Side-chain replacements in a nanobody directed at a bacterial DUF5615 domain-containing protein

The target is a bacterial DUF5615 domain-containing protein: MTERYLANENFPGEMVRQLRNQGNDVLYAAESLVGSSDQAILDTALSQDRVVLTFDRDFGELVFRHRTPPASGIVLFRPGALSPNALLSFLQDFFASNPTVRNFFTVASPGQFRQVSLSDRRDAPL

The starting nanobody, numbered sequentially along its chain, is: QVQLAETGGGLVQPGGARTLSCAASESDFEIIIMGWYRQAPGKPRELVAEISLDGEIEYGDSLKGRFTISRDNAANTVNLQMNNLAPEDTALYYCNAVTKDGNWKDHYWGQGTQVTVSS

Modelled complex:
Amino acid sequence: MTERYLANENFPGEMVRQLRNQGNDVLYAAESLVGSSDQAILDTALSQDRVVLTFDRDFGELVFRHRTPPASGIVLFRPGALSPNALLSFLQDFFASNPTVRNFFTVASPGQFRQVSLSDRRDAPL
Amino acid sequence: QVQLAETGGGLVQPGGARTLSCAASESDFEIIIMGWYRQAPGKPRELVAEISLDGEIEYGDSLKGRFTISRDNAANTVNLQMNNLAPEDTALYYCNAVTKDGNWKDHYWGQGTQVTVSS
């Protein structure tokens, strides 16, 4: 399955390359949105119909603060303390599992992930 | 946290059959879905079959009616009966479980069990 992503600034560039090689349309904030606020990232993702990829917990608060879905999907990666190689492996495994992330707020950890529909998010506090 | 233990993988002759089994650890939350996915090298993971607590079943599009899923809710186990296996069924087969906590759904994966159909 291919998808449209917005990878936030701290997302690993190597993973962006791999996602693009797999046919995904990835907008990478480190390339074109340097220094943008978290809200600007969400606004861009919504306007361009993109799923946000981020490690930044603040996106969770922003998502749950809004009355309407602030993006076409959000994946918050919470890997814990991992070496660079283990971090890349974690990300590779997540995308290889081919989860449906559009219209969800997803929190991903090694071997598992949690999701809530963006439609139902206001009744599902973190 | 749910831990999943898959068994039943191995080498199979073309046309053969195999049953995969998966047991879930005890969970504080109801396991609403159990199922199987598979991943061949270089391909994304795909749904093979899933079965809900209520017995509703979904099969992946590519199975051609050769696989049957069943679930024992009391034991938190799920079985996949695979018949008439062909080389294209060679993959790492992953057990999957989904729990529900309010509006949140938690998805868990096993480590996978290899099924290899010799050509």

All structures and outcomes described here are computed predictions, and none has been tested by experiment.

1. The first design introduces D101V/N103G into CDR3 of the starting nanobody, where D101 forms a salt bridge with target R114 and N103 lies against target D120, hydrogen bonding to its backbone. It ranks far worse, so the starting sequence remains the current lead. The variant cannot be placed reliably on the target. A branched valine and a flexible glycine may disturb the shape of the loop, although their effects cannot be separated.

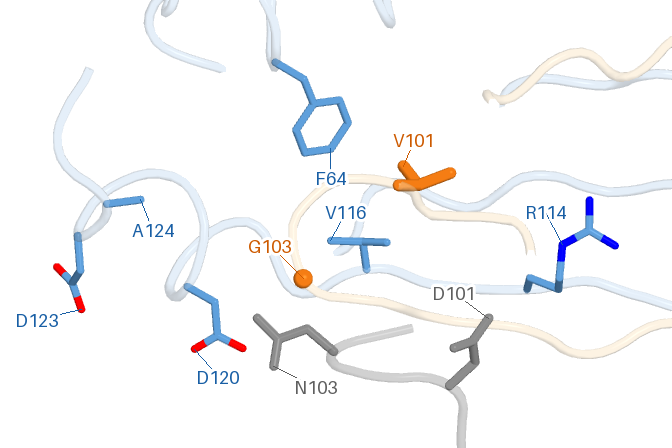
D101V/N103G near target F64, R114, V116 and D120, with old side chains in gray, new ones in orange and target residues in blue. The close-ups each come from a single predicted structure, whose polar contacts are dashed; the description keeps to bonds found in a majority of the models.

2. D101W, on its own, exchanges the aspartate paired with target R114 for a large aromatic residue. The modelled interface deteriorates severely, and again no dependable binding mode emerges. Losing the charge pair is one possible cause, but the loop may simply need a small polar residue here to hold its shape.

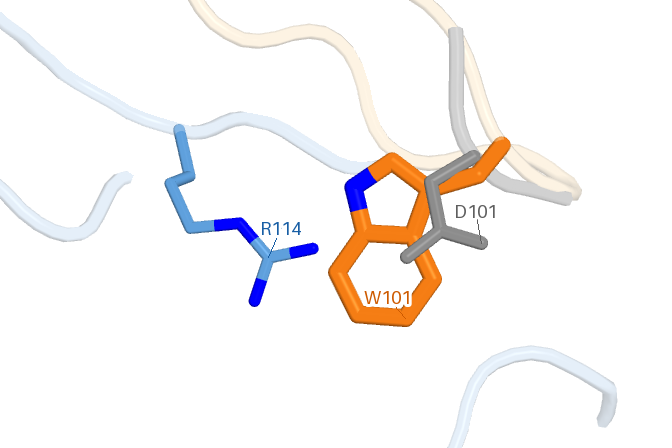
D101W laid onto the earlier design's pose, beside target R114.

3. D106N removes the charge from another CDR3 aspartate, which both rests against target R114 and forms a salt bridge with it. This design ranks better and becomes the current lead. N106 still touches R114, and binder W104 gains a contact with target V107, while neither position 106 nor binder D101 retains its salt bridge. Charge pairing with R114 therefore appears dispensable, and the neutral amide may let the tryptophan settle more closely. Loop shape now seems the likelier explanation for the results at position 101.

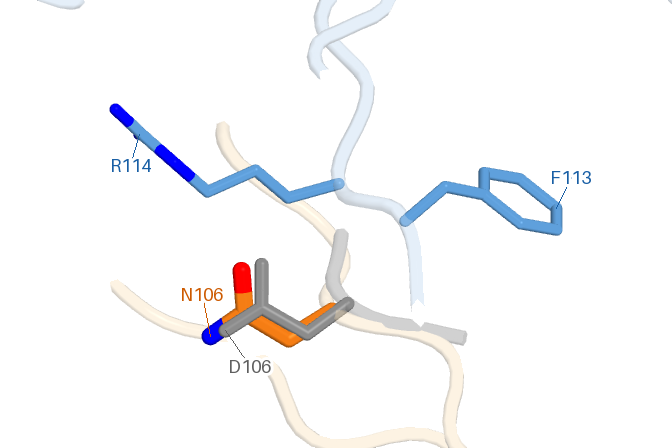
D106N beside target F113 and R114.

4. H107L/Y108F alters the end of CDR3, where H107 meets target F113 through packing and a backbone hydrogen bond, and Y108 lies against target Q112. Together the replacements are predicted to destabilize the complex greatly, and neither is kept. The resulting model is too uncertain to assign contacts. The loss of the flat ring at 107, of the hydroxyl at 108, or of both could be responsible.

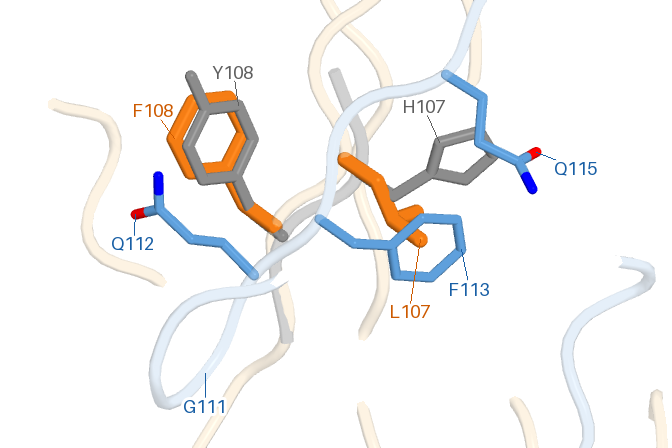
H107L/Y108F laid onto the earlier design's pose, with target G111, Q112, F113 and Q115.

5. I32N/N103P/H107F combines a CDR1 position that has no stable target contact with two CDR3 positions: N103, which hydrogen bonds to the backbone of target D120, and H107, which pairs with target F113. The modelled interface improves, and all three replacements are carried forward. P103 leaves D120 for target V116 and A124, while F107 keeps the interactions with F113 and also reaches target Q115. Elsewhere, binder R45 loses its backbone hydrogen bond to target A96, and binder W104 loses touch with target L126. Proline may stiffen the loop while covering a nonpolar patch, and the phenyl ring may cover the target strand more fully, but no single replacement can be credited.

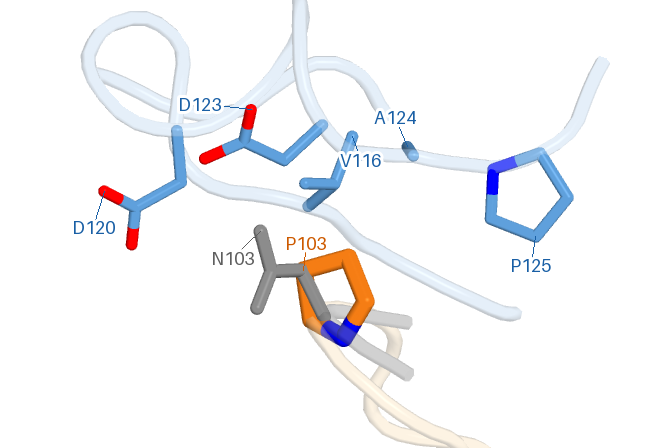
N103P among target V116, D120, D123, A124 and P125.

6. E58K/K105T changes a CDR2 glutamate without lasting target contact and a CDR3 lysine whose backbone hydrogen bonds to that of target Q115. The pair is predicted to stabilize the complex, and this design takes over as the current lead. T105 preserves the backbone bond, and K58 does not engage the target, so the contacts do not explain the gain. Threonine favors extended conformations and may help hold this stretch as a strand, though a contribution from K58 cannot be excluded.

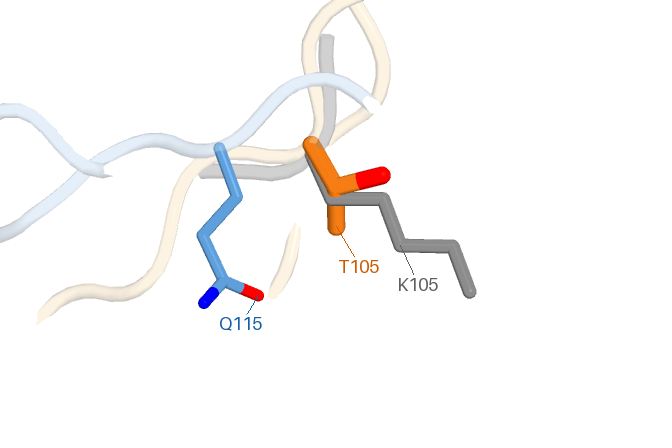
K105T beside target Q115.

7. N106W puts an indole in place of the small amide that rests against target R114. The ranking is essentially unchanged, and N106 stays. W106 touches the same arginine and finds no additional partner, which suggests that the position has room for bulk but gains little from it.

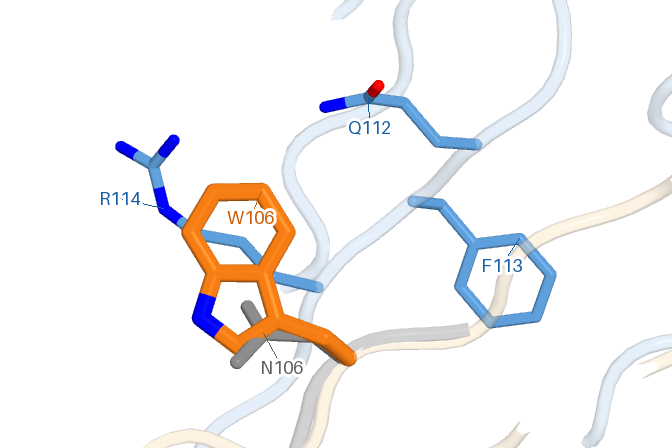
N106W with target Q112, F113 and R114.

8. F107P replaces the phenylalanine that lies across target F113 and Q115 and shares a backbone hydrogen bond with F113. Compared with the current lead, the design ranks far worse. No trustworthy placement on the target is found. Proline lacks an amide hydrogen and restricts the backbone, so it probably disrupts strand pairing as well as removing the aromatic surface.

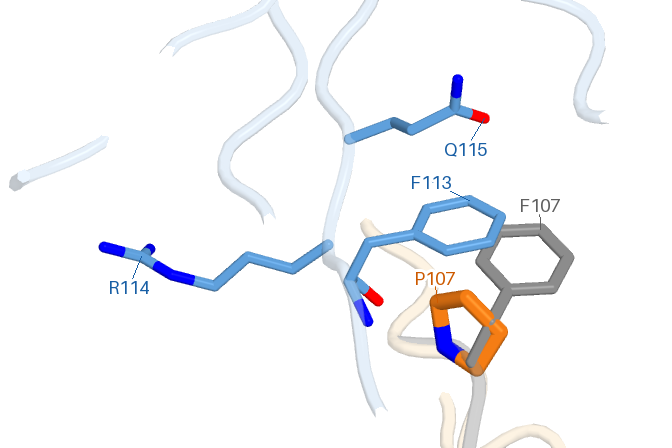
F107P laid onto the earlier design's pose, with target F113, R114 and Q115.

9. F107M exchanges the same ring, in contact with target F113 and Q115, for a flexible nonpolar chain. The modelled interface deteriorates, though less than with proline, and F107 is retained. M107 keeps both the backbone bond and the packing with F113 but no longer touches Q115. Hydrophobicity alone thus seems insufficient, and a broad ring is probably better shaped to span both target residues.

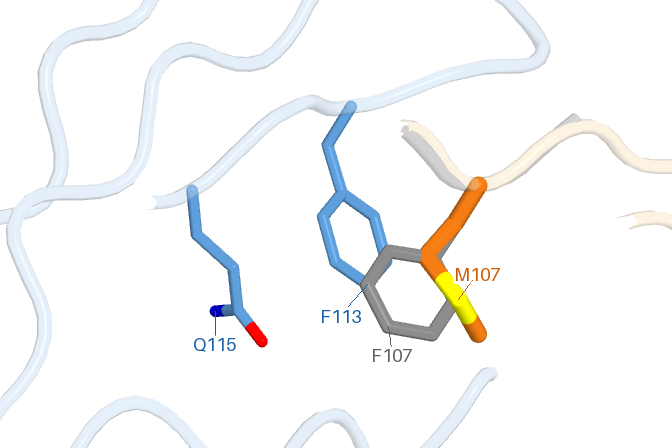
F107M beside target F113 and Q115.

10. D28V/L53K removes a charge from CDR1 and adds one to CDR2, at positions that make no persistent contact with the target. The design ranks about level with the current lead and is not adopted. Neither V28 nor K53 picks up a contact, which probably explains why such marked chemical changes matter so little.

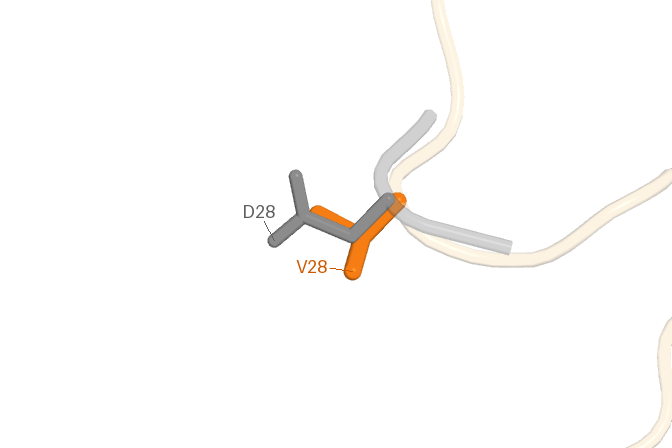
D28V, with no target residue near enough to be drawn.

11. S52T adds a methyl group to a CDR2 serine that has no regular partner on the target. The predicted stability of the complex is much the same, and the current lead stands. T52 also remains outside the interface, where a conservative replacement would be expected to have little effect.

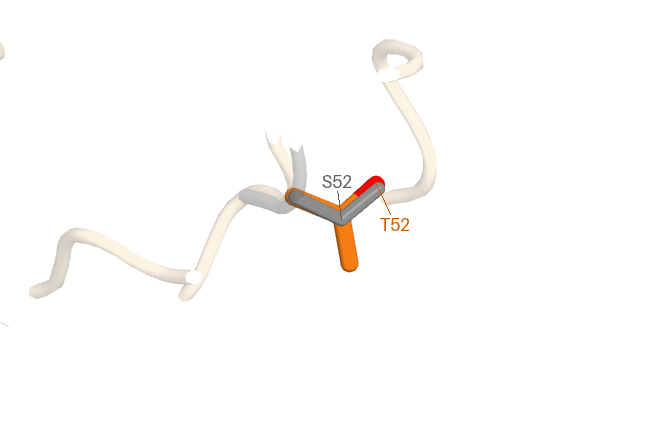
S52T, with no target residue close enough to appear.

12. W104L shortens the CDR3 tryptophan that nestles among target F64, F105, V107, R114, Q115, V116, A124 and P125 and hydrogen bonds to the backbone of P125. The replacement is predicted to destabilize the complex severely. L104 touches only target L126, and binder P103 loses its contact with target V116. Leucine is presumably too small to fill this pocket, and its side chain cannot donate a hydrogen bond as the indole can.

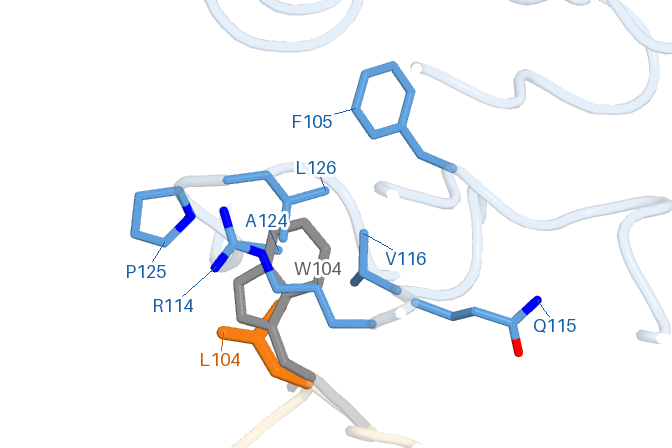
W104L among target F105, R114, Q115, V116, A124, P125 and L126.

13. P103L/W104D replaces that pocket-filling tryptophan together with the proline that sits against target V116 and A124. The design ranks far worse, leaving the current lead in place. The nanobody adopts a different pose, with L103 against target R114, and D104 touching target Q112 and forming a salt bridge with R114. A small charged residue is probably ill suited to the largely nonpolar pocket, and the new salt bridge does not appear to compensate. Removing the proline may add to the loss.

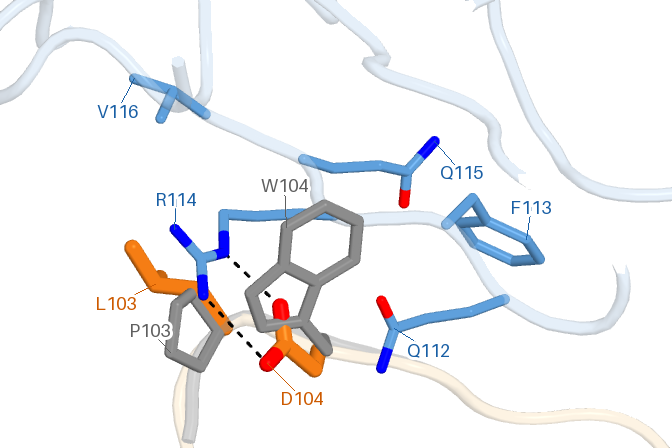
P103L/W104D with the old binder laid onto the new pose, alongside target Q112 to V116.

14. S52T/E56R couples the serine-to-threonine replacement with a charge reversal in CDR2, where neither original residue holds a contact with the target. The modelled interface neither improves nor deteriorates appreciably, and the pair is not carried forward. T52 and R56 likewise find no partner, suggesting that the charge at binder position 56 matters little.

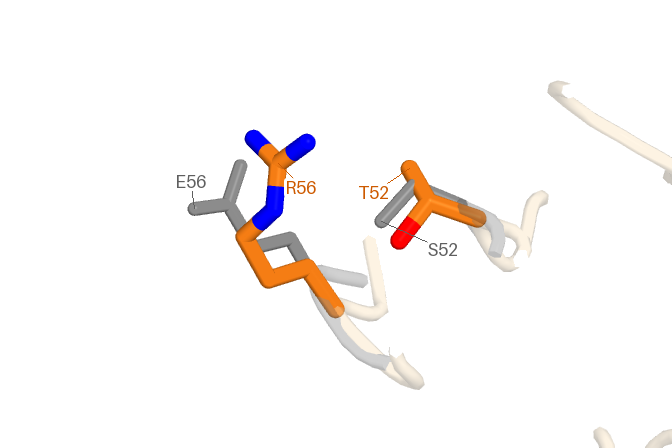
S52T/E56R, with no target residue within drawing distance.

15. S52T/D54G/E56R extends that pair with a glycine in place of binder D54, another CDR2 residue lacking sustained target contact. Its ranking is about equal to that of the current lead, which is kept. None of the new residues engages the target, so the altered charge and flexibility probably have little bearing on the interface.

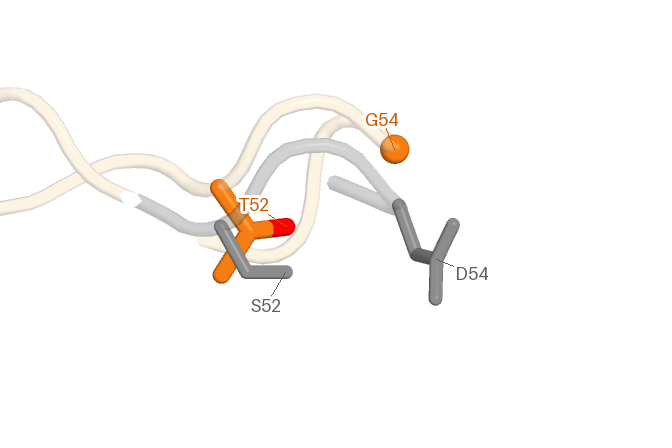
S52T/D54G, with no target residue near enough to be shown.

The best design overall is design 6, which carries I32N/E58K/N103P/K105T/D106N/H107F and ranks far better than the starting nanobody. Its sequence is: QVQLAETGGGLVQPGGARTLSCAASESDFEINIMGWYRQAPGKPRELVAEISLDGEIKYGDSLKGRFTISRDNAANTVNLQMNNLAPEDTALYYCNAVTKDGPWTNFYWGQGTQVTVSS

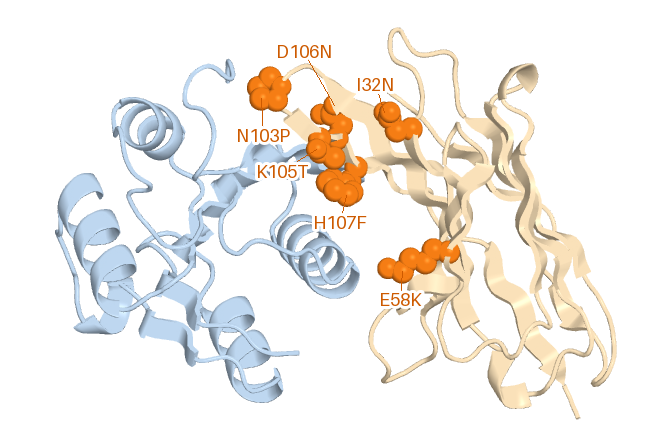
The whole final complex, with the target in pale blue, the binder in pale orange and the side chains that differ from the start as orange spheres.

Against this target, the predictions favor a CDR3 that runs alongside the target strand and anchors itself in the adjacent pocket. In the confidently modelled final interface, binder T105, F107 and framework W109 form backbone hydrogen bonds with target Q115, F113 and G111, respectively. Binder W104 is the anchor, offering both a large aromatic surface and a hydrogen bond to target P125. The framework also meets a target helix, where binder R45 forms a salt bridge with target D93 and lies against target A96 and S97.

Among the other binder positions, 107 is best served by a phenyl ring spanning target F113 and Q115, and 106 by a neutral residue against target R114, with asparagine and tryptophan faring alike. Proline at 103 and threonine at 105 belong to favored combinations, although neither is tested alone. Aspartate at 101 and tyrosine at 108, the latter against target Q112, are safest retained. The predictions disfavor shrinking or charging position 104, placing proline or methionine at 107, and adding hydrophobic bulk at 101, while the designs that change only CDR1 or CDR2 leave predicted binding about where it is.